# Reading a nanobody interface on a Legionellales sulfurtransferase

Target, a sulfurtransferase from a Legionellales bacterium: MIKEISSSEAYGILQESVDAVLIDVRTKMEYEYVGHPKDSIHIALKEPPEWKTFSSFVHDVSSLLKEKFPDVGDLPSIKIFLICRSGKRSSEAALLLEADGYKYLFNVYDGFEGDKNINGHRNLINGWRFSNLPWEQN

Starting nanobody (VHH): EVQLVESGGGLVQAGGSLRLSCAASGSITSDNLNRWYRQAPGKQRELVASIITDSYIHYVDSVKGRFTISRDNAENTLYLQMNSLKPEDTAVYYCWDQRDVVYDNQYWGQGTQVTVSS

The two are predicted to dock like this:
Amino acid sequence: MIKEISSSEAYGILQESVDAVLIDVRTKMEYEYVGHPKDSIHIALKEPPEWKTFSSFVHDVSSLLKEKFPDVGDLPSIKIFLICRSGKRSSEAALLLEADGYKYLFNVYDGFEGDKNINGHRNLINGWRFSNLPWEQN
Amino acid sequence: EVQLVESGGGLVQAGGSLRLSCAASGSITSDNLNRWYRQAPGKQRELVASIITDSYIHYVDSVKGRFTISRDNAENTLYLQMNSLKPEDTAVYYCWDQRDVVYDNQYWGQGTQVTVSS
């Protein structure tokens, strides 16, 4: 089951949980230069110029979870929080993982930069940065 | 490029029903992510319901079992059927559309007021 959850709710659960991970599915350029949630793991769903979902995405998630949680025998028991710019790509990522048997999936619906306001500006309505949650950029 | 226009809001007694409509000036397709949000005075805009795919719909817990989101792609219209309304459902309701490509803009409606009297 996929639950849609706000950035603030996701942060609260992540701070309290040991077998939980925040995966940022944006492009490398977005992750590096726009910034990203502190302690997030980067696994891009799509990259330019094709902007197609990588067929390896689910495998890459599983491989990283095995490395990060070597003592967890049941990877589907891990809580996986997925974040992108404003929820679209992370919802797709969550659907792919659910189809592969992952059970504790959370889509951070407001994303890192959040939704655009009437003037087309992000970070003014919702999102990880709007909520003053820890983040960094390179 | 796309305009969204909400309608169907108004004043209703607790326990009543309203159906919100959101007409889009452009095509709504199965690849669109569609949502209804609401915003009460002095509060942040919050998610109400999402159509993630035509076969995958999410409701926040406070409205689950009472509200139904749907869309009619042929009419380019998003709906929110609201039943068993409570005073805490009082808010401005916004429809929201995001295209399926990463660079597509997202679009908001201007909002429609829903007021539930006790």

The site on the target combines strand residues (I2, E4), a helical face (K88, R89, S91, E92, L95) and loops that include K46, W51, R85, S86, Y109, D115, K116 and R122. Numbering is sequential along each chain, and residues belong to the binder unless labeled as the target's.

All structures here are computed, so every effect on binding is a prediction rather than a measurement. Each design is built from and compared with the incumbent, the best design so far.

## The target's K88 and strand residues

The first design is Q98G, removing a CDR3 side chain that rests against target K88. The predicted verdict is an equivalent binder, so the starting design stays. Glycine only grazes target K88, while D104 gains a hydrogen bond to target S86 that may compensate.

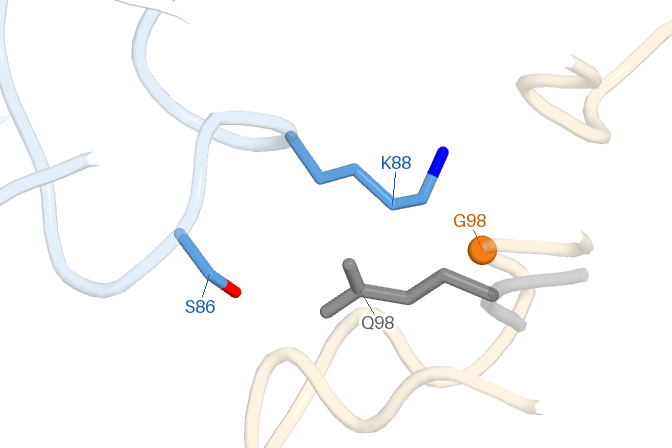
Q98G near target S86 and K88, with the old side chain gray, the new residue orange and target residues blue. Throughout, dashed lines are the polar contacts of just the one model drawn; the text goes by what most predictions agree on, which may be fewer bonds.

H58F changes a CDR2 histidine that lies against target K3 and E4 and hydrogen-bonds to the latter's backbone. Predicted affinity goes up, and F58 is carried forward. Phenylalanine keeps the packing without the bond, while Y56 gains contact with target E4 and S91, hydrogen-bonding to the glutamate. The less polar ring may help seat its neighbor.

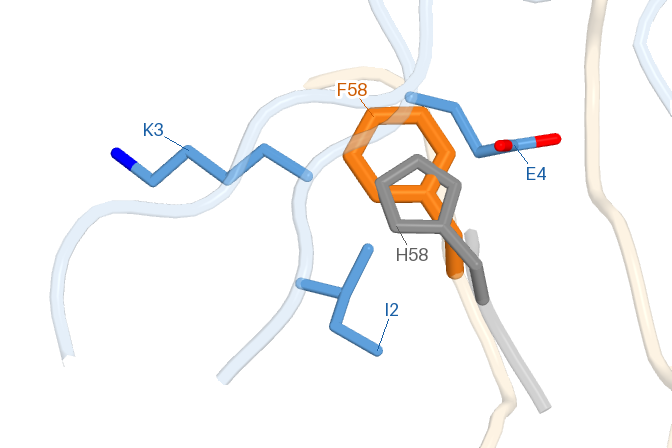
H58F beside target I2, K3 and E4.

D31S alters a CDR1 residue whose backbone hydrogen-bonds to target K88. It is expected to weaken binding greatly and is dropped. The variant cannot be placed reliably on the target, and a backbone bond alone does not explain why the side chain matters.

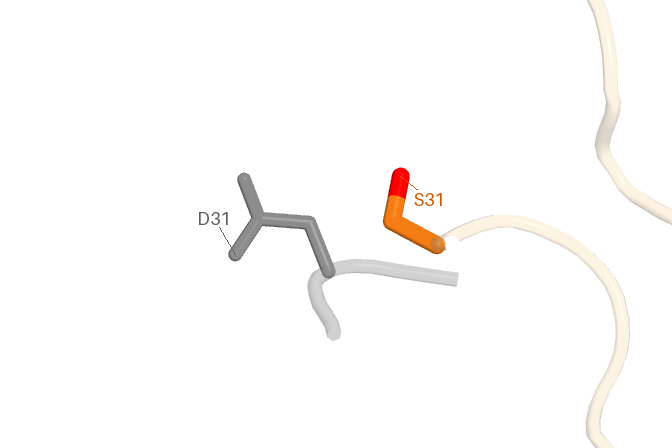
D31S laid onto the incumbent's pose, with no target residue close enough to draw.

D31A puts a methyl group at the same backbone contact with target K88. The modeled verdict is a severely impaired binder, again without a trustworthy pose. Since serine and alanine both fall short, aspartate's charge may be what counts.

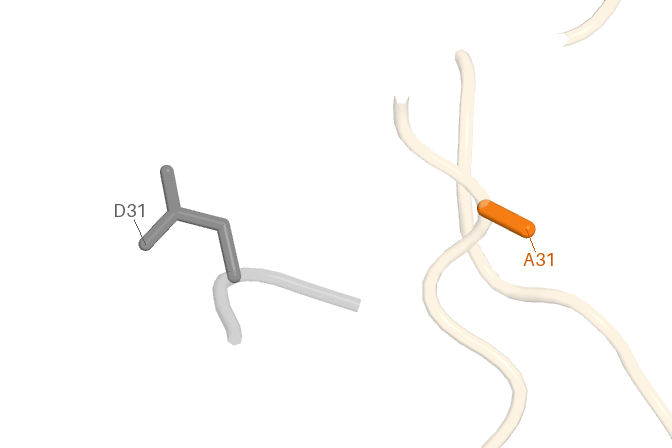
D31A laid onto the incumbent's pose, with no target residue in drawing range.

V101T adds polarity to a CDR3 valine that sits against target K88 and R89. Computed affinity is about flat, and valine stays. Threonine holds no lasting contact, suggesting that this packing contributes little.

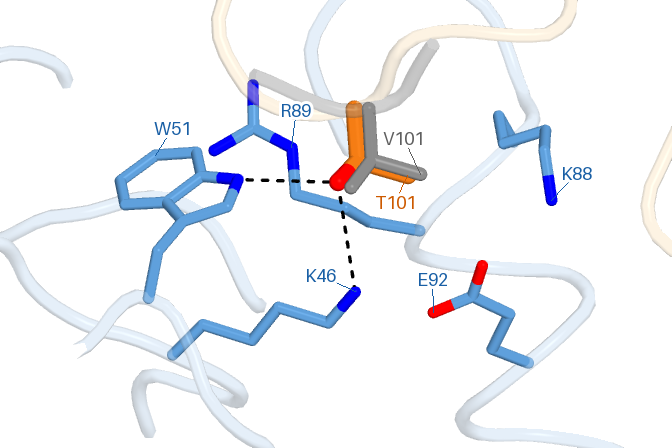
V101T among target K46, W51, K88, R89 and E92.

The next design combines L33A, S50V, F58L and D104H. In the incumbent, L33 touches target K88, S50 hydrogen-bonds to target E4, F58 covers target K3 and E4, and D104 forms a salt bridge with target R85. The set is expected to weaken binding sharply. No dependable pose emerges; lost packing and lost polar partners are both plausible causes, but no single substitution can be blamed.

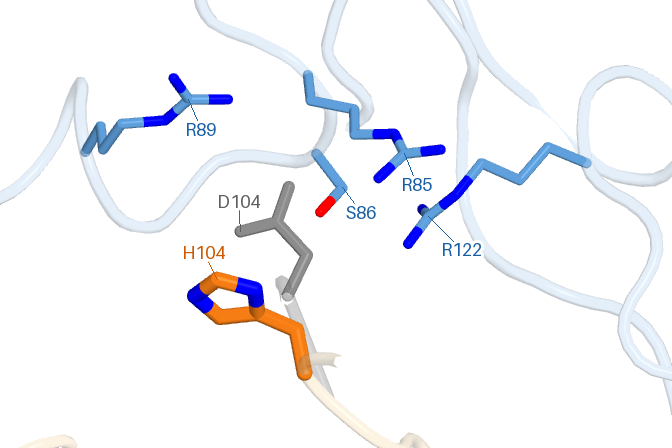
D104H near target R85, S86, R89 and R122.

## The target's helical face and its flanks

I52F enlarges a CDR2 residue that only brushes target S91 and L95. The predicted verdict is an improved binder, which becomes the incumbent. The ring spreads across target K88, S91, E92 and L95, probably filling space that isoleucine leaves open. The backbone of R99 also gains a hydrogen bond to target K88, although S50 loses its bond to target E4 and D31 now sits near the like-charged target E92.

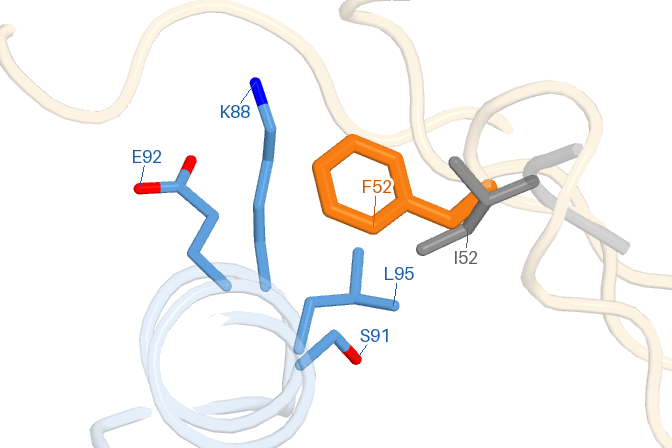
I52F against target K88, S91, E92 and L95.

D31S returns in this background, where aspartate makes both a backbone hydrogen bond and a salt bridge to target K88. Modeled affinity goes down, so D31 stays. Serine keeps only the backbone bond, suggesting that the salt bridge outweighs any repulsion from target E92.

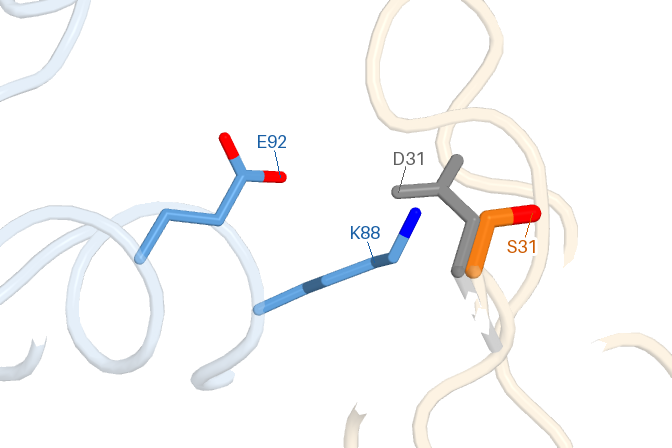
D31S beside target K88 and E92.

F58Y adds a hydroxyl to the ring lying on target K3 and E4. It is expected to leave binding about as is, and F58 remains. Tyrosine keeps the packing and restores the bond that histidine made to the backbone of target E4. The six-membered ring therefore seems to matter more than that bond.

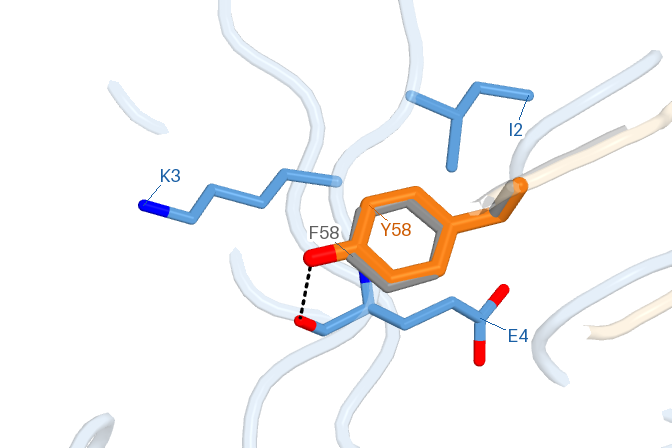
F58Y beside target I2, K3 and E4.

Q98G is tried again, now with the glutamine hydrogen-bonding to target S86 as well as touching target K88. The computed verdict is a severely impaired binder, with no reliable placement. The added bond may have made Q98 an anchor: a substitution tolerated in one background can be costly in another.

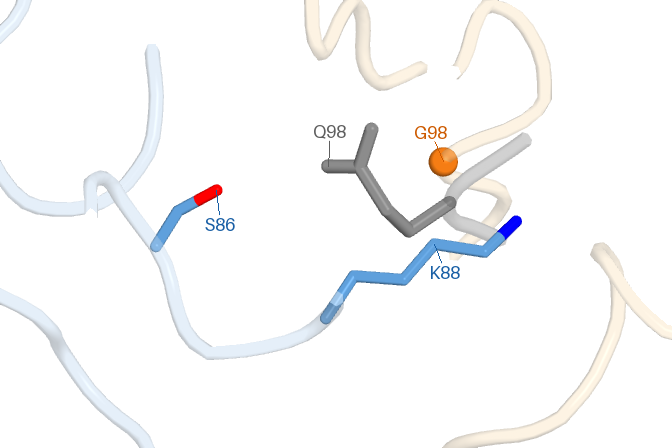
Q98G near target S86 and K88.

F52Y, R99Y, V101N and N105D come together. Beforehand, F52 covers the helix, the R99 backbone bonds to target K88, V101 touches target W51 and R89, and N105 has no stable partner. Predicted affinity goes up, and all four enter the incumbent.

Y52 retains the helix packing and adds a hydrogen bond to target K88. Y99 and N101 make only glancing contacts, and D105 has no persistent one. The unchanged D100 gains a salt bridge to target K46 and a hydrogen bond to target W51, though it approaches target E92, while D104 loses a salt bridge to target R122. Either the new hydroxyl or a rearranged CDR3 could explain the gain.

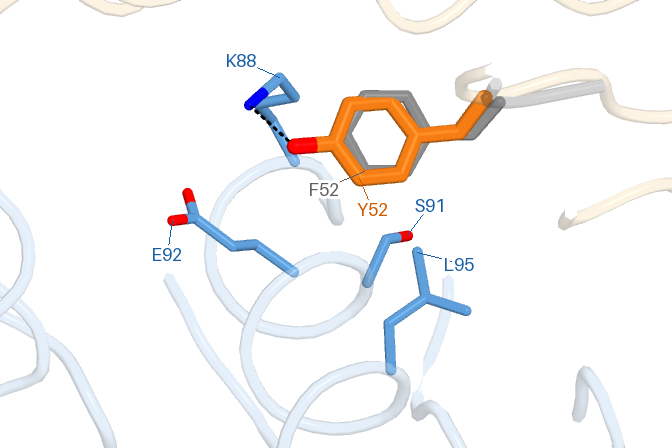
F52Y against target K88, S91, E92 and L95.

## CDR3 and CDR2 across the loops and helix

Next come T53G, F58Y, N101D and Q106E. T53 and N101 skim target L95 and W51 respectively, F58 touches target E4, and Q106 lies on target D115 while bonding to the backbone of target K116. The combination is expected to weaken binding and is set aside.

D101 and E106 form salt bridges with target R89 and R122 respectively, but E106 also puts negative charge beside target D115. W96 stops packing against that aspartate, and Y52 loses its bond to target K88. These costs may outweigh the new bridges, though the substitutions cannot be separated.

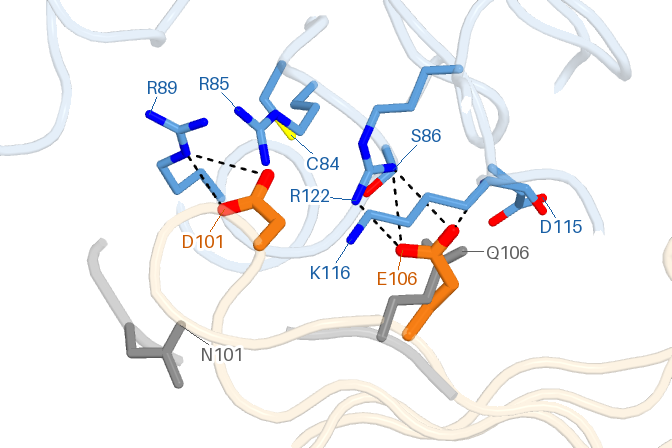
Q106E and N101D among target C84, R85, S86, R89, D115, K116 and R122.

Y52K replaces the ring that spans the helix and hydrogen-bonds to target K88. The predicted verdict is a greatly impaired binder. Lysine retains only the contact with target L95, and D100 loses its bond to target W51. A flexible, charged chain apparently cannot supply the broad surface of phenylalanine or tyrosine.

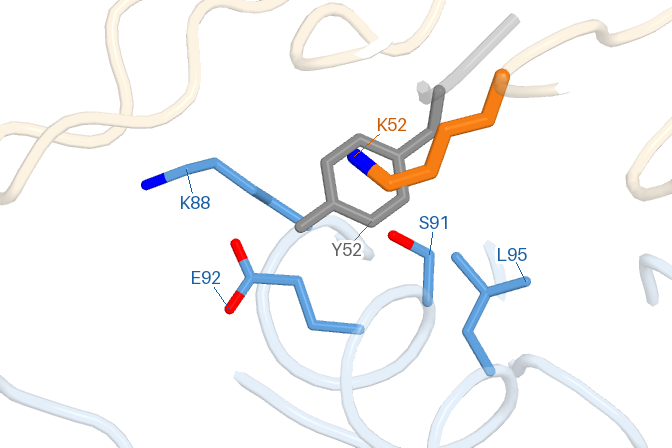
Y52K against target K88, S91, E92 and L95.

D100N neutralizes an aspartate that pairs with target K46, hydrogen-bonds to target W51, touches target K88 and sits near target E92. Computed affinity stays roughly flat, and D100 is retained. Asparagine makes just a hydrogen bond to target K46, so relief from charge repulsion may offset the lost contacts.

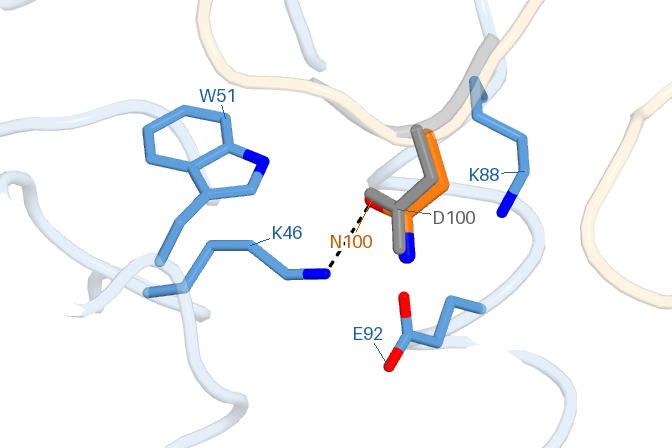
D100N among target K46, W51, K88 and E92.

Another design carries Y52N, F58M, V102I and D104N. Y52 covers the helix, F58 touches target E4, and V102 touches target W51. D104 contacts target R85, R89 and R122, including a salt bridge to the second, and lies near target E30. Together, the substitutions are expected to weaken binding greatly.

M58 packs against target I2 and E4, but N52 and N104 hardly reach the target, I102 has no consistent contact, and R35 loses its salt bridge to target E4. Losing the ring at 52 is a plausible contributor, given Y52K.

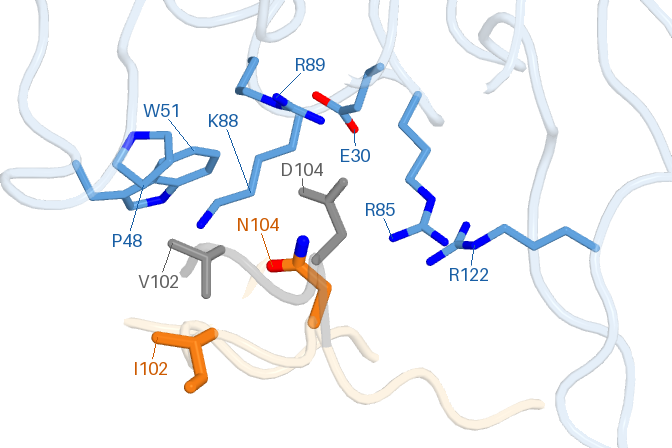
D104N and V102I among target E30, P48, W51, R85, K88, R89 and R122.

D31G, F58Y, Y99R and D104W change two residues that graze target K88 (D31 and Y99), the ring on target E4, and the aspartate among the target's arginines. The modeled verdict is a severely impaired binder. W104 lies against target W51 and R89 without the salt bridge, Y58 keeps its packing, and G31 and R99 offer little contact. Target K88 also loses L33's packing and Y52's hydrogen bond, so the damage may be spread over several positions.

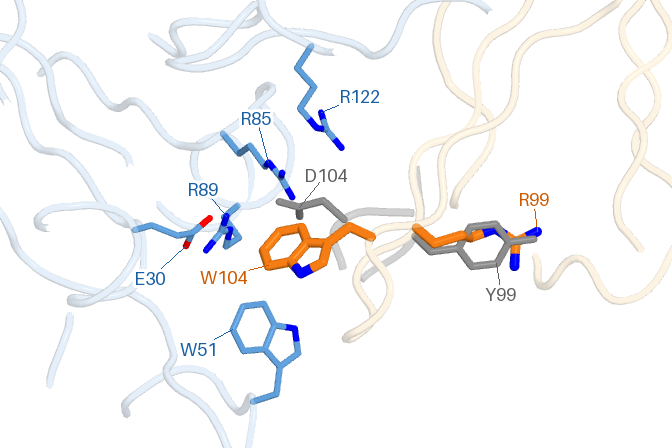
D104W and Y99R among target E30, W51, R85, R89 and R122.

N101Q lengthens a side chain that lightly brushes target W51. Predicted affinity goes down, and N101 stays. Glutamine hydrogen-bonds to target K46 and touches target K88, but those lysines lose their salt bridge from D100 and hydrogen bond from Y52, respectively. The longer amide appears to compete for partners already in use.

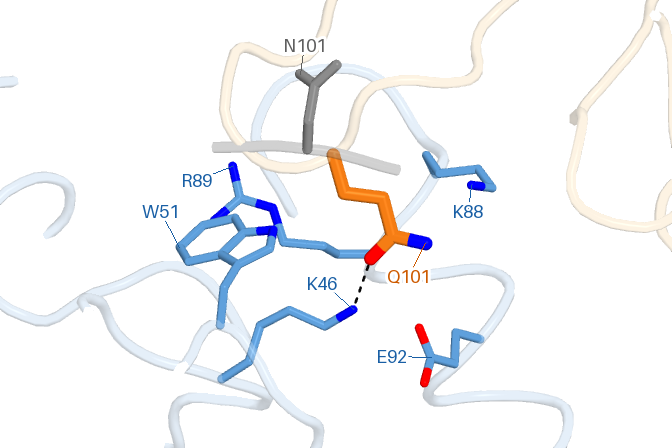
N101Q among target K46, W51, K88, R89 and E92.

## The whole interface

The best design carries H58F, I52Y (by way of phenylalanine), R99Y, V101N and N105D. It is predicted to bind far better than the start, with a confidently modeled interface.

Its sequence: EVQLVESGGGLVQAGGSLRLSCAASGSITSDNLNRWYRQAPGKQRELVASIYTDSYIFYVDSVKGRFTISRDNAENTLYLQMNSLKPEDTAVYYCWDQYDNVYDDQYWGQGTQVTVSS

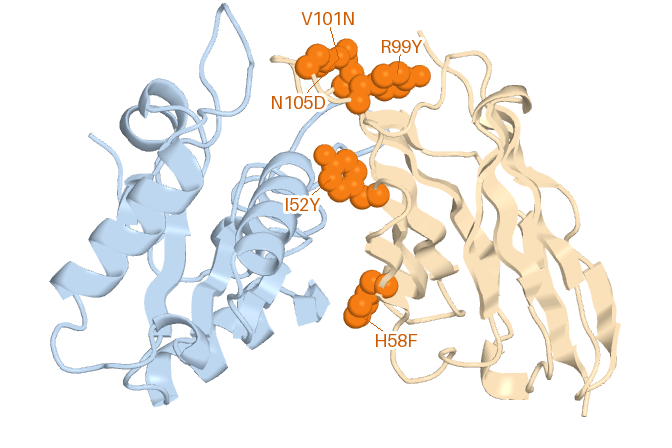
The final complex, with the target pale blue, the binder pale orange and side chains that differ from the start as orange spheres.

The predictions favor aromatic coverage from CDR2: phenylalanine or tyrosine at 52 across the target's helix, either ring at 58 over target E4, and Y56 between strand and helix. R35 and L47 engage target E4 and Y109, while W96, Q106 and W108 gather around target D115, although none of these five is tested alone.

Among the polar positions, the models favor aspartate at 31 near target K88, despite its faint final contact, and glutamine at 98 reaching target S86. Position 100 accepts aspartate or asparagine. Aspartate at 104 seems to suit the target's arginines, but that evidence comes only from combined substitutions.

The predictions argue against giving up the ring at 52, stripping Q98 once it bonds to target S86, placing glutamine at 101 and, more tentatively, putting an acid beside target D115. They favor a new contact only when it is worth more than the contacts it displaces.